# A nanobody against a MarR family regulator

How do you grip a surface where greasy side chains sit among charged ones, and helices give way to a loop whose backbone needs hydrogen-bond partners? That was the problem posed by this site on a MarR family transcriptional regulator from Bacteroidales.

The target sequence: MKFLCALRDLQRAMVLYENSFLNAYGISLNEGMLLCCLSDKQLKATELAESIELTCSNCSKVIKLAEDKGYIARKIGKEDKRQMLFTLTESGKQKIVEIETNTIALPEVLQDYIKCYENKPNLN

The starting nanobody: QVQLQESGGGLVQAGGSLRLSCAASGTSVSSNPMGWYRQAPGKEREFVATIYRVGITDYADSVKGRFTISRDNAKNTVYLQMNSLKPEDTAVYYCAVILRYLGGGPPGPAYWGQGTQVTVSS

The two are predicted to dock like this:
């Protein structure tokens, strides 16, 4: 039973962080992840869904929320004019900088994982 | 293991220019904000410039208009172009990876290079 209690503690910590993220930045964690994926590249909807590990339906909802807030825009692909690529607007870039500079506290139970993740070697 | 190697420092006359380079290994220069800092003798290390993941830049007031931070993702290198140099710019210049503090608050430098000396003579 201690194993399941530990899993519940992690789940509750994640819910608390997601709520804090939304309250601090006015976007969901999934919206933040979507903007992060576009920080250095332009991606089509299927690539975004794969990158943030959402279904196409759920990713479309996240895309709409970010687009309605003015953080991302659509553009026609250069090589395939039937493809729509998403890119950050200037407002979207500023939102990412806000998240990077105006940090919120991570629940303590999650901090050890994040420290370990950030220290992982780059295995190019 | 994150390693940062600065180069391009040296002696230059006031009004001159230098370009500093910071070659990274063990991390990508596009994965986190990257910064330049400097430390003059007997003073604390101070902020010079940051380039964010999205390419937005920020500068200390004392260097705005004279210094430009940039990066080349293909070479995994960050640059600091320093123009119109003044004797007050004399310092050891350090490259850093900027990481968030997990308990909240402002992010800050976490991994440092060894530094490169810049000396500006009058």
């Amino acid at each position: 039973m201690k194993f399941l209690c530990a899993l519940r503690d992690l789940q509750r910590a994640m819910v608390l962080y997601e709520n804090s993220f939304l309250n601090a930045y006015g976007i969901s964690l999934n919206e933040g992840m979507l903007l992060c994926c576009l920080s250095d590249k332009q991606l089509k909807a299927t690539e975004l869904a794969e990158s943030i590990e959402l279904t196409c339906s759920n990713c479309s909802k996240v895309i709409k929320l970010a687009e309605d807030k003015g953080y991302i825009a659509r553009k026609i692909g250069k090589e395939d004019k039937r493809q729509m690529l998403f890119t950050l607007t200037e407002s979207g870039k500023q939102k990412i900088v806000e998240i990077e500079t105006n940090t919120i506290a991570l629940p303590e139970v999650l901090q050890d994982y994040i420290k370990c993740y950030e220290n992982k070697p780059n295995l190019n | 293991q994150v390693q940062l190697q600065e180069s391009g420092g040296g002696l230059v006359q006031a009004g001159g220019s230098l370009r500093l380079s910071c070659a990274a290994s063990g991390t990508s220069v596009s994965s986190n904000p990257m910064g330049w800092y400097r430390q003059a003798p007997g003073k604390e290390r101070e902020f010079v410039a940051t380039i964010y993941r999205v390419g937005i830049t920020d500068y200390a007031d004392s260097v705005k208009g004279r210094f430009t931070i940039s990066r080349d993702n293909a070479k995994n290198t960050v640059y600091l172009q320093m123009n119109s140099l003044k004797p007050e710019d004399t310092a050891v210049y350090y490259c850093a990876v900027i990481l968030r503090y997990l308990g909240g608050g402002p992010p800050g430098p976490a991994y440092w290079g060894q530094g490169t000396q810049v000396t500006v003579s009058s």

Every structure and binding effect here was computed, not measured. Residues are numbered sequentially along each chain, without an antibody scheme. Each variant was built on the best design so far, the incumbent, and compared with it.

## CDR3 and its neighboring loops

We began with asparagine in place of the binder's Pro107, a CDR3 residue that rested against target Thr101. The change seemed to hurt predicted binding. No reliable pose emerged, so the contacts offered no explanation.

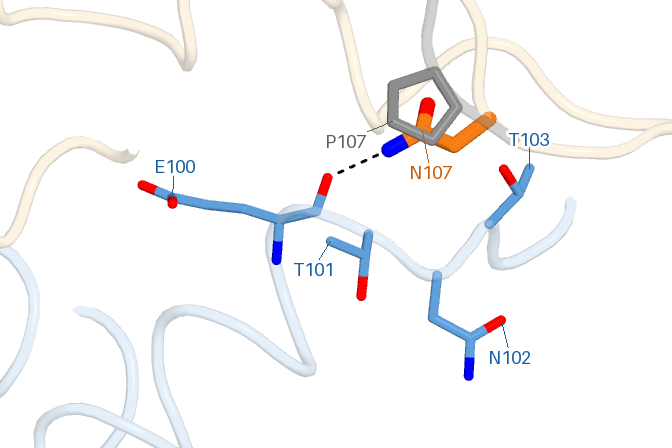
Asparagine in place of Pro107 near target Glu100 to Thr103, with the old side chain gray, the new one orange and target residues blue. Throughout, dashed lines are the polar contacts of just the one model drawn; the text goes by what most predictions agree on, which may be fewer bonds.

Next came proline in place of Gly104, also in CDR3, which grazed target Thr103, Ile104 and Ala105. Modeling suggested that the binder lost affinity. Its placement was uncertain; proline may have forbidden a backbone shape that glycine allowed.

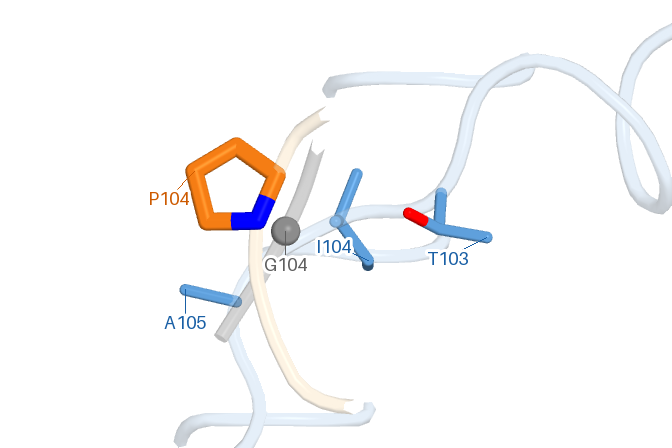
Proline in place of Gly104, beside target Thr103, Ile104 and Ala105.

In CDR1, arginine went in place of Ser28, which had no lasting contact with the target. Predicted binding was essentially unaffected. The arginine found no steady partner either.

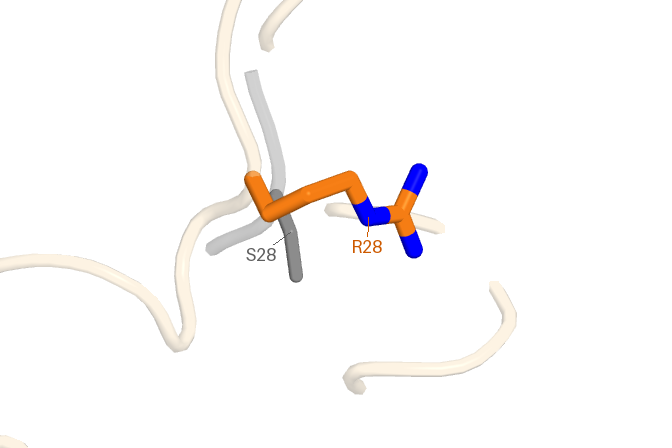
Arginine in place of Ser28, with no target residue close enough to draw.

Then came leucine in place of Tyr52, a CDR2 residue lying against target Val97 and Thr101. The mutation appeared to weaken modeled binding. No pose could be trusted, but leucine plausibly covered this helical surface less well than a flat ring.

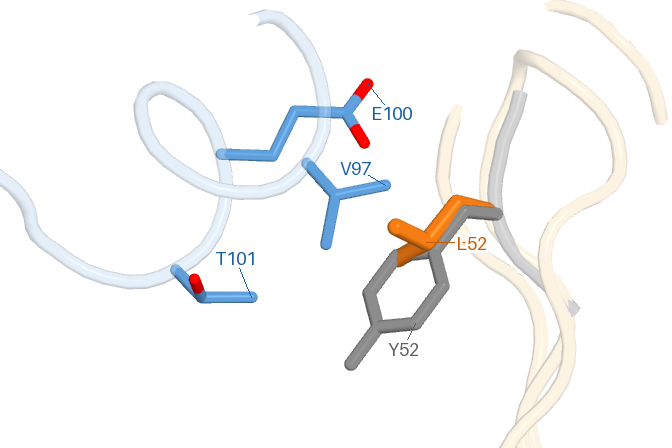
Leucine in place of Tyr52, overlaid on the earlier pose, with target Val97, Glu100 and Thr101.

One variant paired proline in place of Ser30 with isoleucine in place of Leu102. The CDR1 serine brushed target Asp40. The CDR3 leucine nestled against target Gln111, Ile114 and Lys115 and made a backbone-to-backbone hydrogen bond with target Leu106. The modeling indicated a loss of affinity. No dependable pose remained, and either mutation could have been responsible.

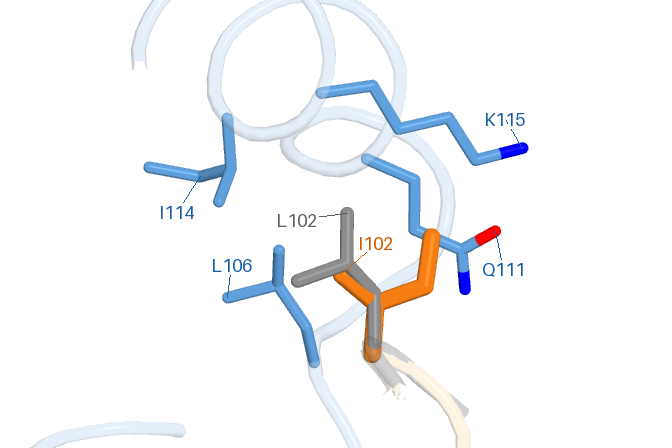
Isoleucine in place of Leu102, with target Leu106, Gln111, Ile114 and Lys115.

## CDR2 at the helix, CDR3 along the loop

Now consider serine in place of the binder's Arg53. This CDR2 arginine lay against target Glu100, formed a salt bridge with it, and hydrogen-bonded to the backbone of target Cys36. Predicted binding improved, and this variant became the incumbent. Ser53 hydrogen-bonded to Glu100 through both its backbone and its side chain. A compact hydroxyl may have suited the glutamate better than a long, flexible cation that was costly to immobilize.

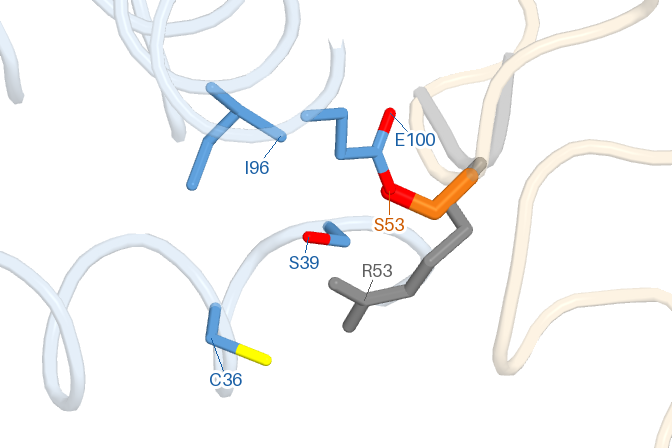
Serine in place of Arg53, with target Cys36, Ser39, Ile96 and Glu100.

Back in CDR3, leucine went in place of Pro107, the residue on target Thr101. The change seemed to hurt in the model. The pose shifted, and Leu107 leaned on target Thr103. Binder Ser30 and Leu99 gained contacts with target Asp40 and Glu118, respectively. But binder Arg100 lost its packing on Thr103, and binder Leu102 lost its bond to target Leu106 and its contact with Gln111. Those losses probably outweighed the gains.

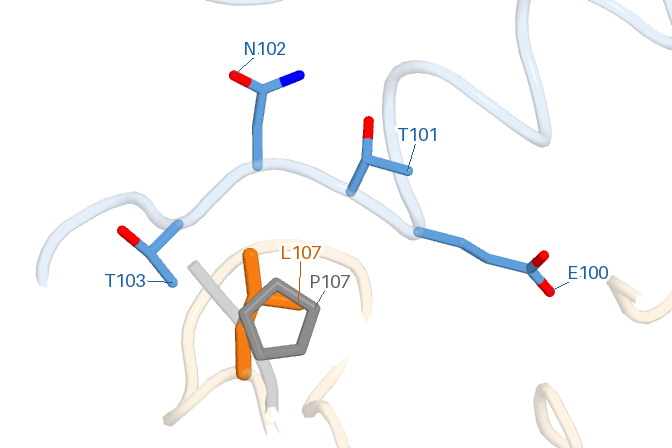
Leucine in place of Pro107, with target Glu100 to Thr103.

Then came asparagine in place of the binder's Tyr101, which only skimmed target Thr103. Modeling suggested that the binder gained affinity, so this mutation joined Ser53 in the incumbent. The asparagine also made only glancing contact with Thr103, leaving the gain unexplained.

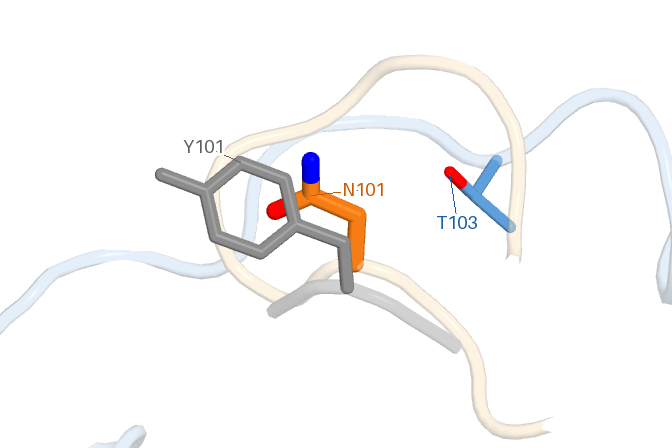
Asparagine in place of Tyr101, beside target Thr103.

The next variant combined arginine in place of Ser53, which hydrogen-bonded to target Glu100, with serine in place of CDR3's Leu99, which grazed target Glu118. Predicted binding suffered. Arg53 traded the serine's hydrogen bonds for a salt bridge, while Ser99 held no steady contact. The pairing obscured what each mutation cost.

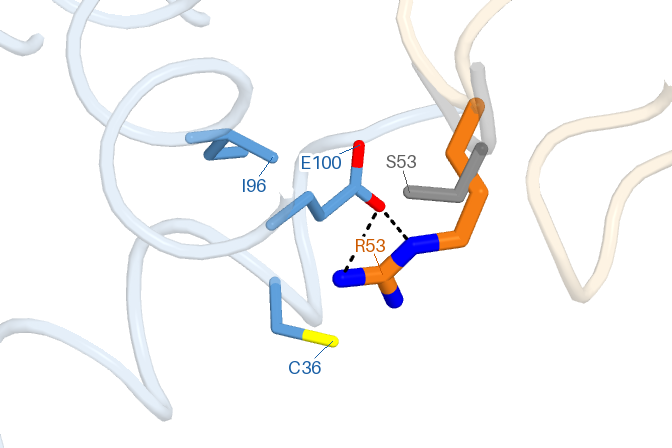
Arginine in place of Ser53, with target Cys36, Ile96 and Glu100.

## The patch around target Ile114

What about arginine in place of the binder's Leu102, which bonded to target Leu106 and sat against Gln111, Ile114 and Lys115? The change appeared to hurt predicted binding. Arginine kept those contacts, added packing on Leu106 and formed a salt bridge with target Glu118. It also brought its positive charge close to Lys115. Repulsion, and the cost of stripping water from a charge, may have outweighed the bridge.

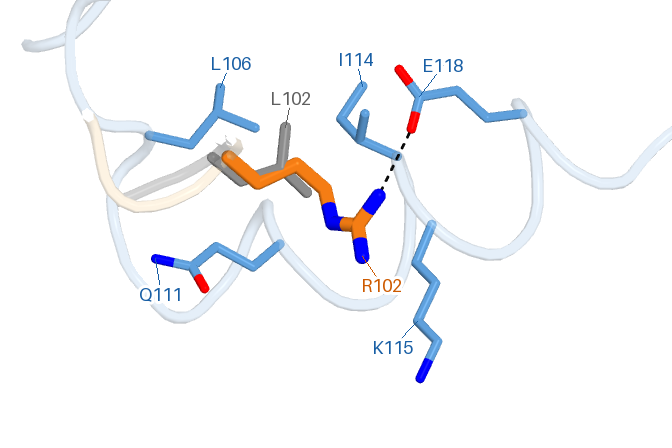
Arginine in place of Leu102, with target Leu106, Gln111, Ile114, Lys115 and Glu118.

Aspartate in place of that same Leu102 came together with alanine in place of binder Gly105, whose backbone hydrogen-bonded to target Thr103. Modeling suggested a large loss of affinity, and no credible pose was found. Aspartate may have suited the greasy patch poorly, or alanine may have strained the loop; this variant could not separate the two.

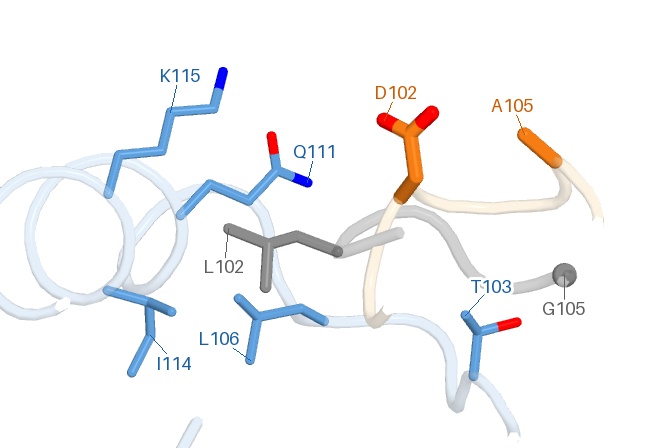
Aspartate in place of Leu102 and alanine in place of Gly105, with target Thr103, Leu106, Gln111, Ile114 and Lys115.

## CDR1 and CDR2

In CDR1, glutamine went in place of Ser31, which had no regular partner on the target. Computed binding stayed about the same. The longer side chain made no stable contact either.

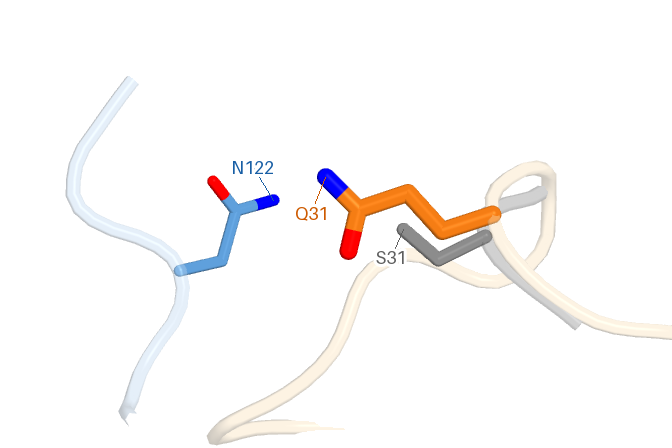
Glutamine in place of Ser31, with target Asn122.

Then came asparagine in place of the binder's Tyr52, the ring on target Val97 and Thr101. The change seemed to hurt predicted binding badly. The pose was again unreliable, but the two replacements suggested a pattern: losing the ring was costly, and losing nonpolar bulk as well cost more.

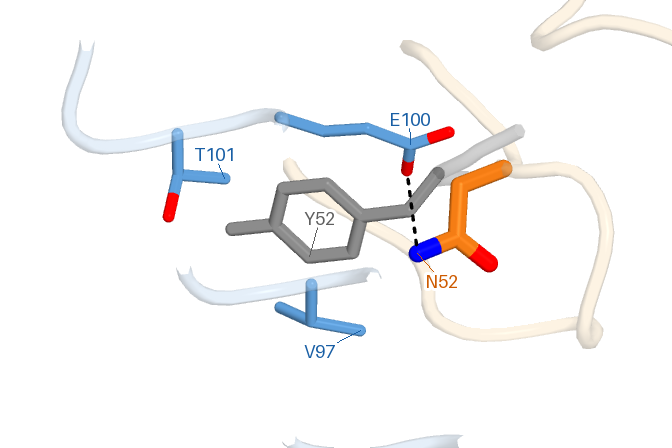
Asparagine in place of Tyr52, with target Val97, Glu100 and Thr101.

Arginine in place of the binder's Ser53, the hydrogen-bond partner of target Glu100, was then tried alone. The binder was predicted to lose affinity. Arginine merely lay against Glu100, although binder Gly105 gained a backbone-to-backbone bond with target Thr103. With or without a salt bridge, designs with arginine here had trailed their serine counterparts, perhaps for want of those paired hydrogen bonds.

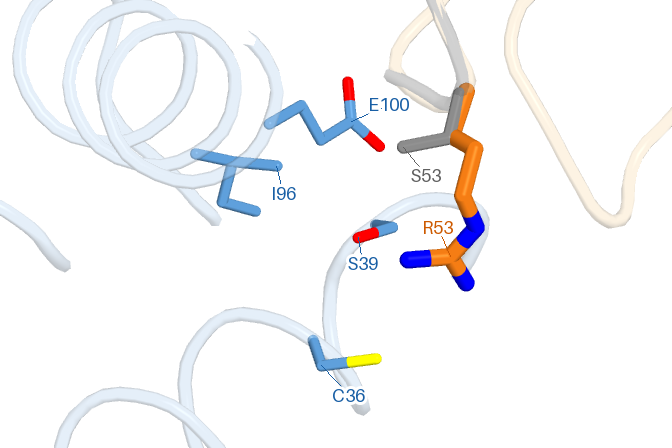
Arginine in place of Ser53, with target Cys36, Ser39, Ile96 and Glu100.

## Around target Thr103 and the edges of the site

The next variant carried tyrosine in place of Thr27, a CDR1 residue with no steady target contact, and asparagine in place of Pro107, which rested on target Thr101. Predicted binding improved, and both mutations entered the incumbent.

Tyr27 made no lasting contact. Asn107, however, hydrogen-bonded to the backbones of target Glu100, Thr101 and Thr103 and to the Thr103 side chain, and packed against target Thr101 and Asn102. The backbone of binder Asn101 now bonded to Thr103 too, and binder Gly105 switched to that residue's backbone. An amide, which both donates and accepts hydrogen bonds, plausibly suited this loop. Yet the same asparagine had lowered predicted binding in the starting design, so it may have depended on Ser53, Asn101 or Tyr27. Neither new mutation could take sole credit.

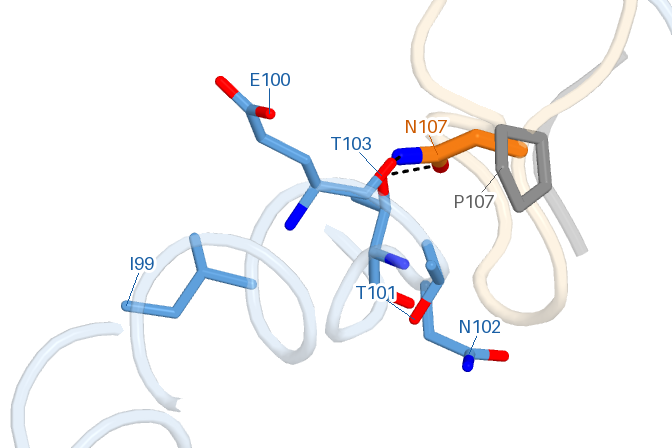
Asparagine in place of Pro107, with target Ile99 to Thr103.

Next was valine in place of the binder's Arg100, which hydrogen-bonded to the backbone of target Ile99 and lay against Thr103. The change appeared to weaken modeled binding sharply. Valine touched target Glu100 and Thr103 but could not supply that bond. Binder Asn101 lost its bond to Thr103, and binder Leu102 lost contact with target Gln111 and Lys115. New contacts from binder Leu99 and Tyr111 to target Glu118 did not compensate. The arginine had probably held CDR3 in register.

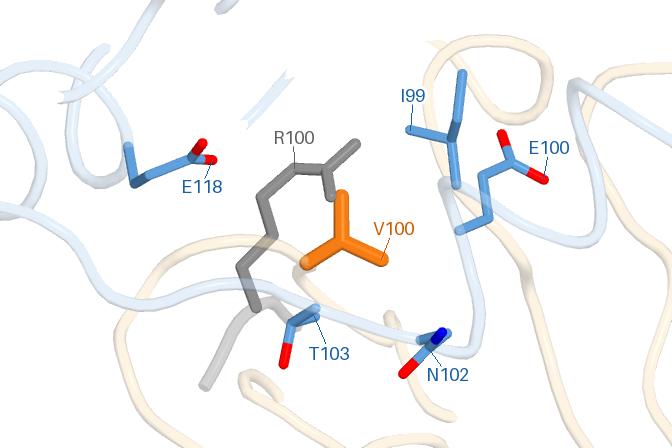
Valine in place of Arg100, with target Ile99, Glu100, Asn102, Thr103 and Glu118.

Histidine went in place of both Ser30, which brushed target Asp40, and CDR2's Ile56, which lay on target Lys93 and Val97. Modeling suggested that the binder roughly retained its affinity, so the incumbent stayed. Both histidines kept the old contacts, and His56 added a hydrogen bond to target Glu90, perhaps too exposed to matter.

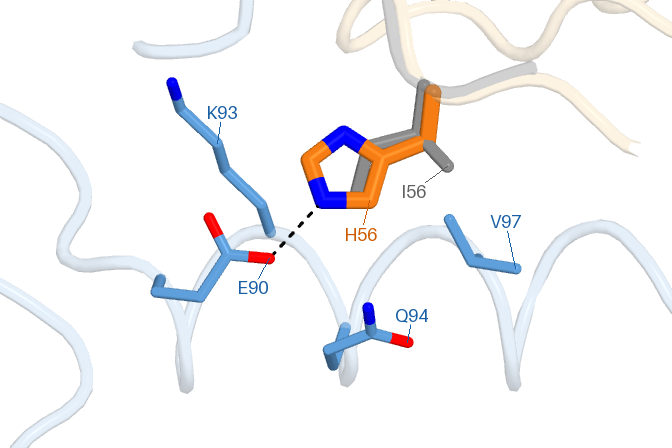
Histidine in place of Ile56, with target Glu90, Lys93, Gln94 and Val97.

Arginine in place of Gly26 altered a CDR1 position without a steady target contact. Predicted binding was little changed, and the mutation was not kept. Arg26 made a backbone-to-backbone bond with target Asn122, near a chain end that may have been too mobile to offer much grip.

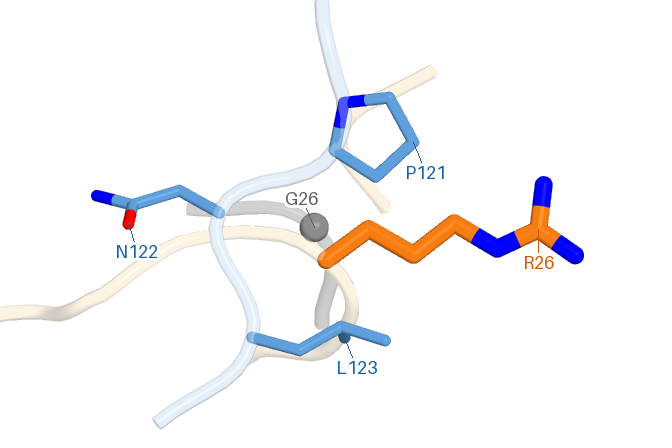
Arginine in place of Gly26, with target Pro121, Asn122 and Leu123.

## What this target wanted

The best design overall carried Tyr27, Ser53, Asn101 and Asn107. It was predicted to bind far better than the start, with moderate confidence in its interface.

Its sequence: QVQLQESGGGLVQAGGSLRLSCAASGYSVSSNPMGWYRQAPGKEREFVATIYSVGITDYADSVKGRFTISRDNAKNTVYLQMNSLKPEDTAVYYCAVILRNLGGGPNGPAYWGQGTQVTVSS

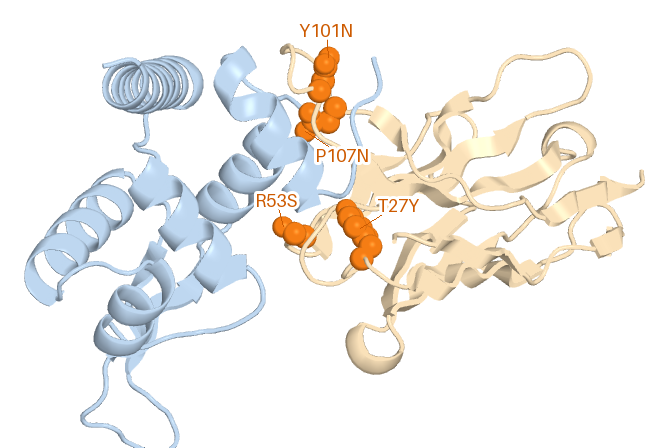
The final complex, with the target pale blue, the binder pale orange and side chains that differ from the start as orange spheres.

In CDR2, the predictions favored an aromatic ring at position 52 over target Val97 and a small hydroxyl at 53 for target Glu100. Binder Pro33, Val54 and Ile56 supplied further packing on that helix.

In CDR3, they favored arginine at 100 to reach the backbone of target Ile99, and uncharged leucine at 102 beside target Ile114. They preferred asparagine to tyrosine at 101, with glycines retained at 104 and 105. An amide at 107 bonded extensively to the target loop, though it was favored only alongside the other retained mutations.

The things to avoid, by these predictions, were stripping the ring from 52, replacing Arg100 with a short nonpolar residue, putting proline at 104 or leucine at 107, and installing arginine at 53 or 102 for the sake of a salt bridge. Larger side chains at CDR1 positions 26, 28 and 31 offered no clear benefit.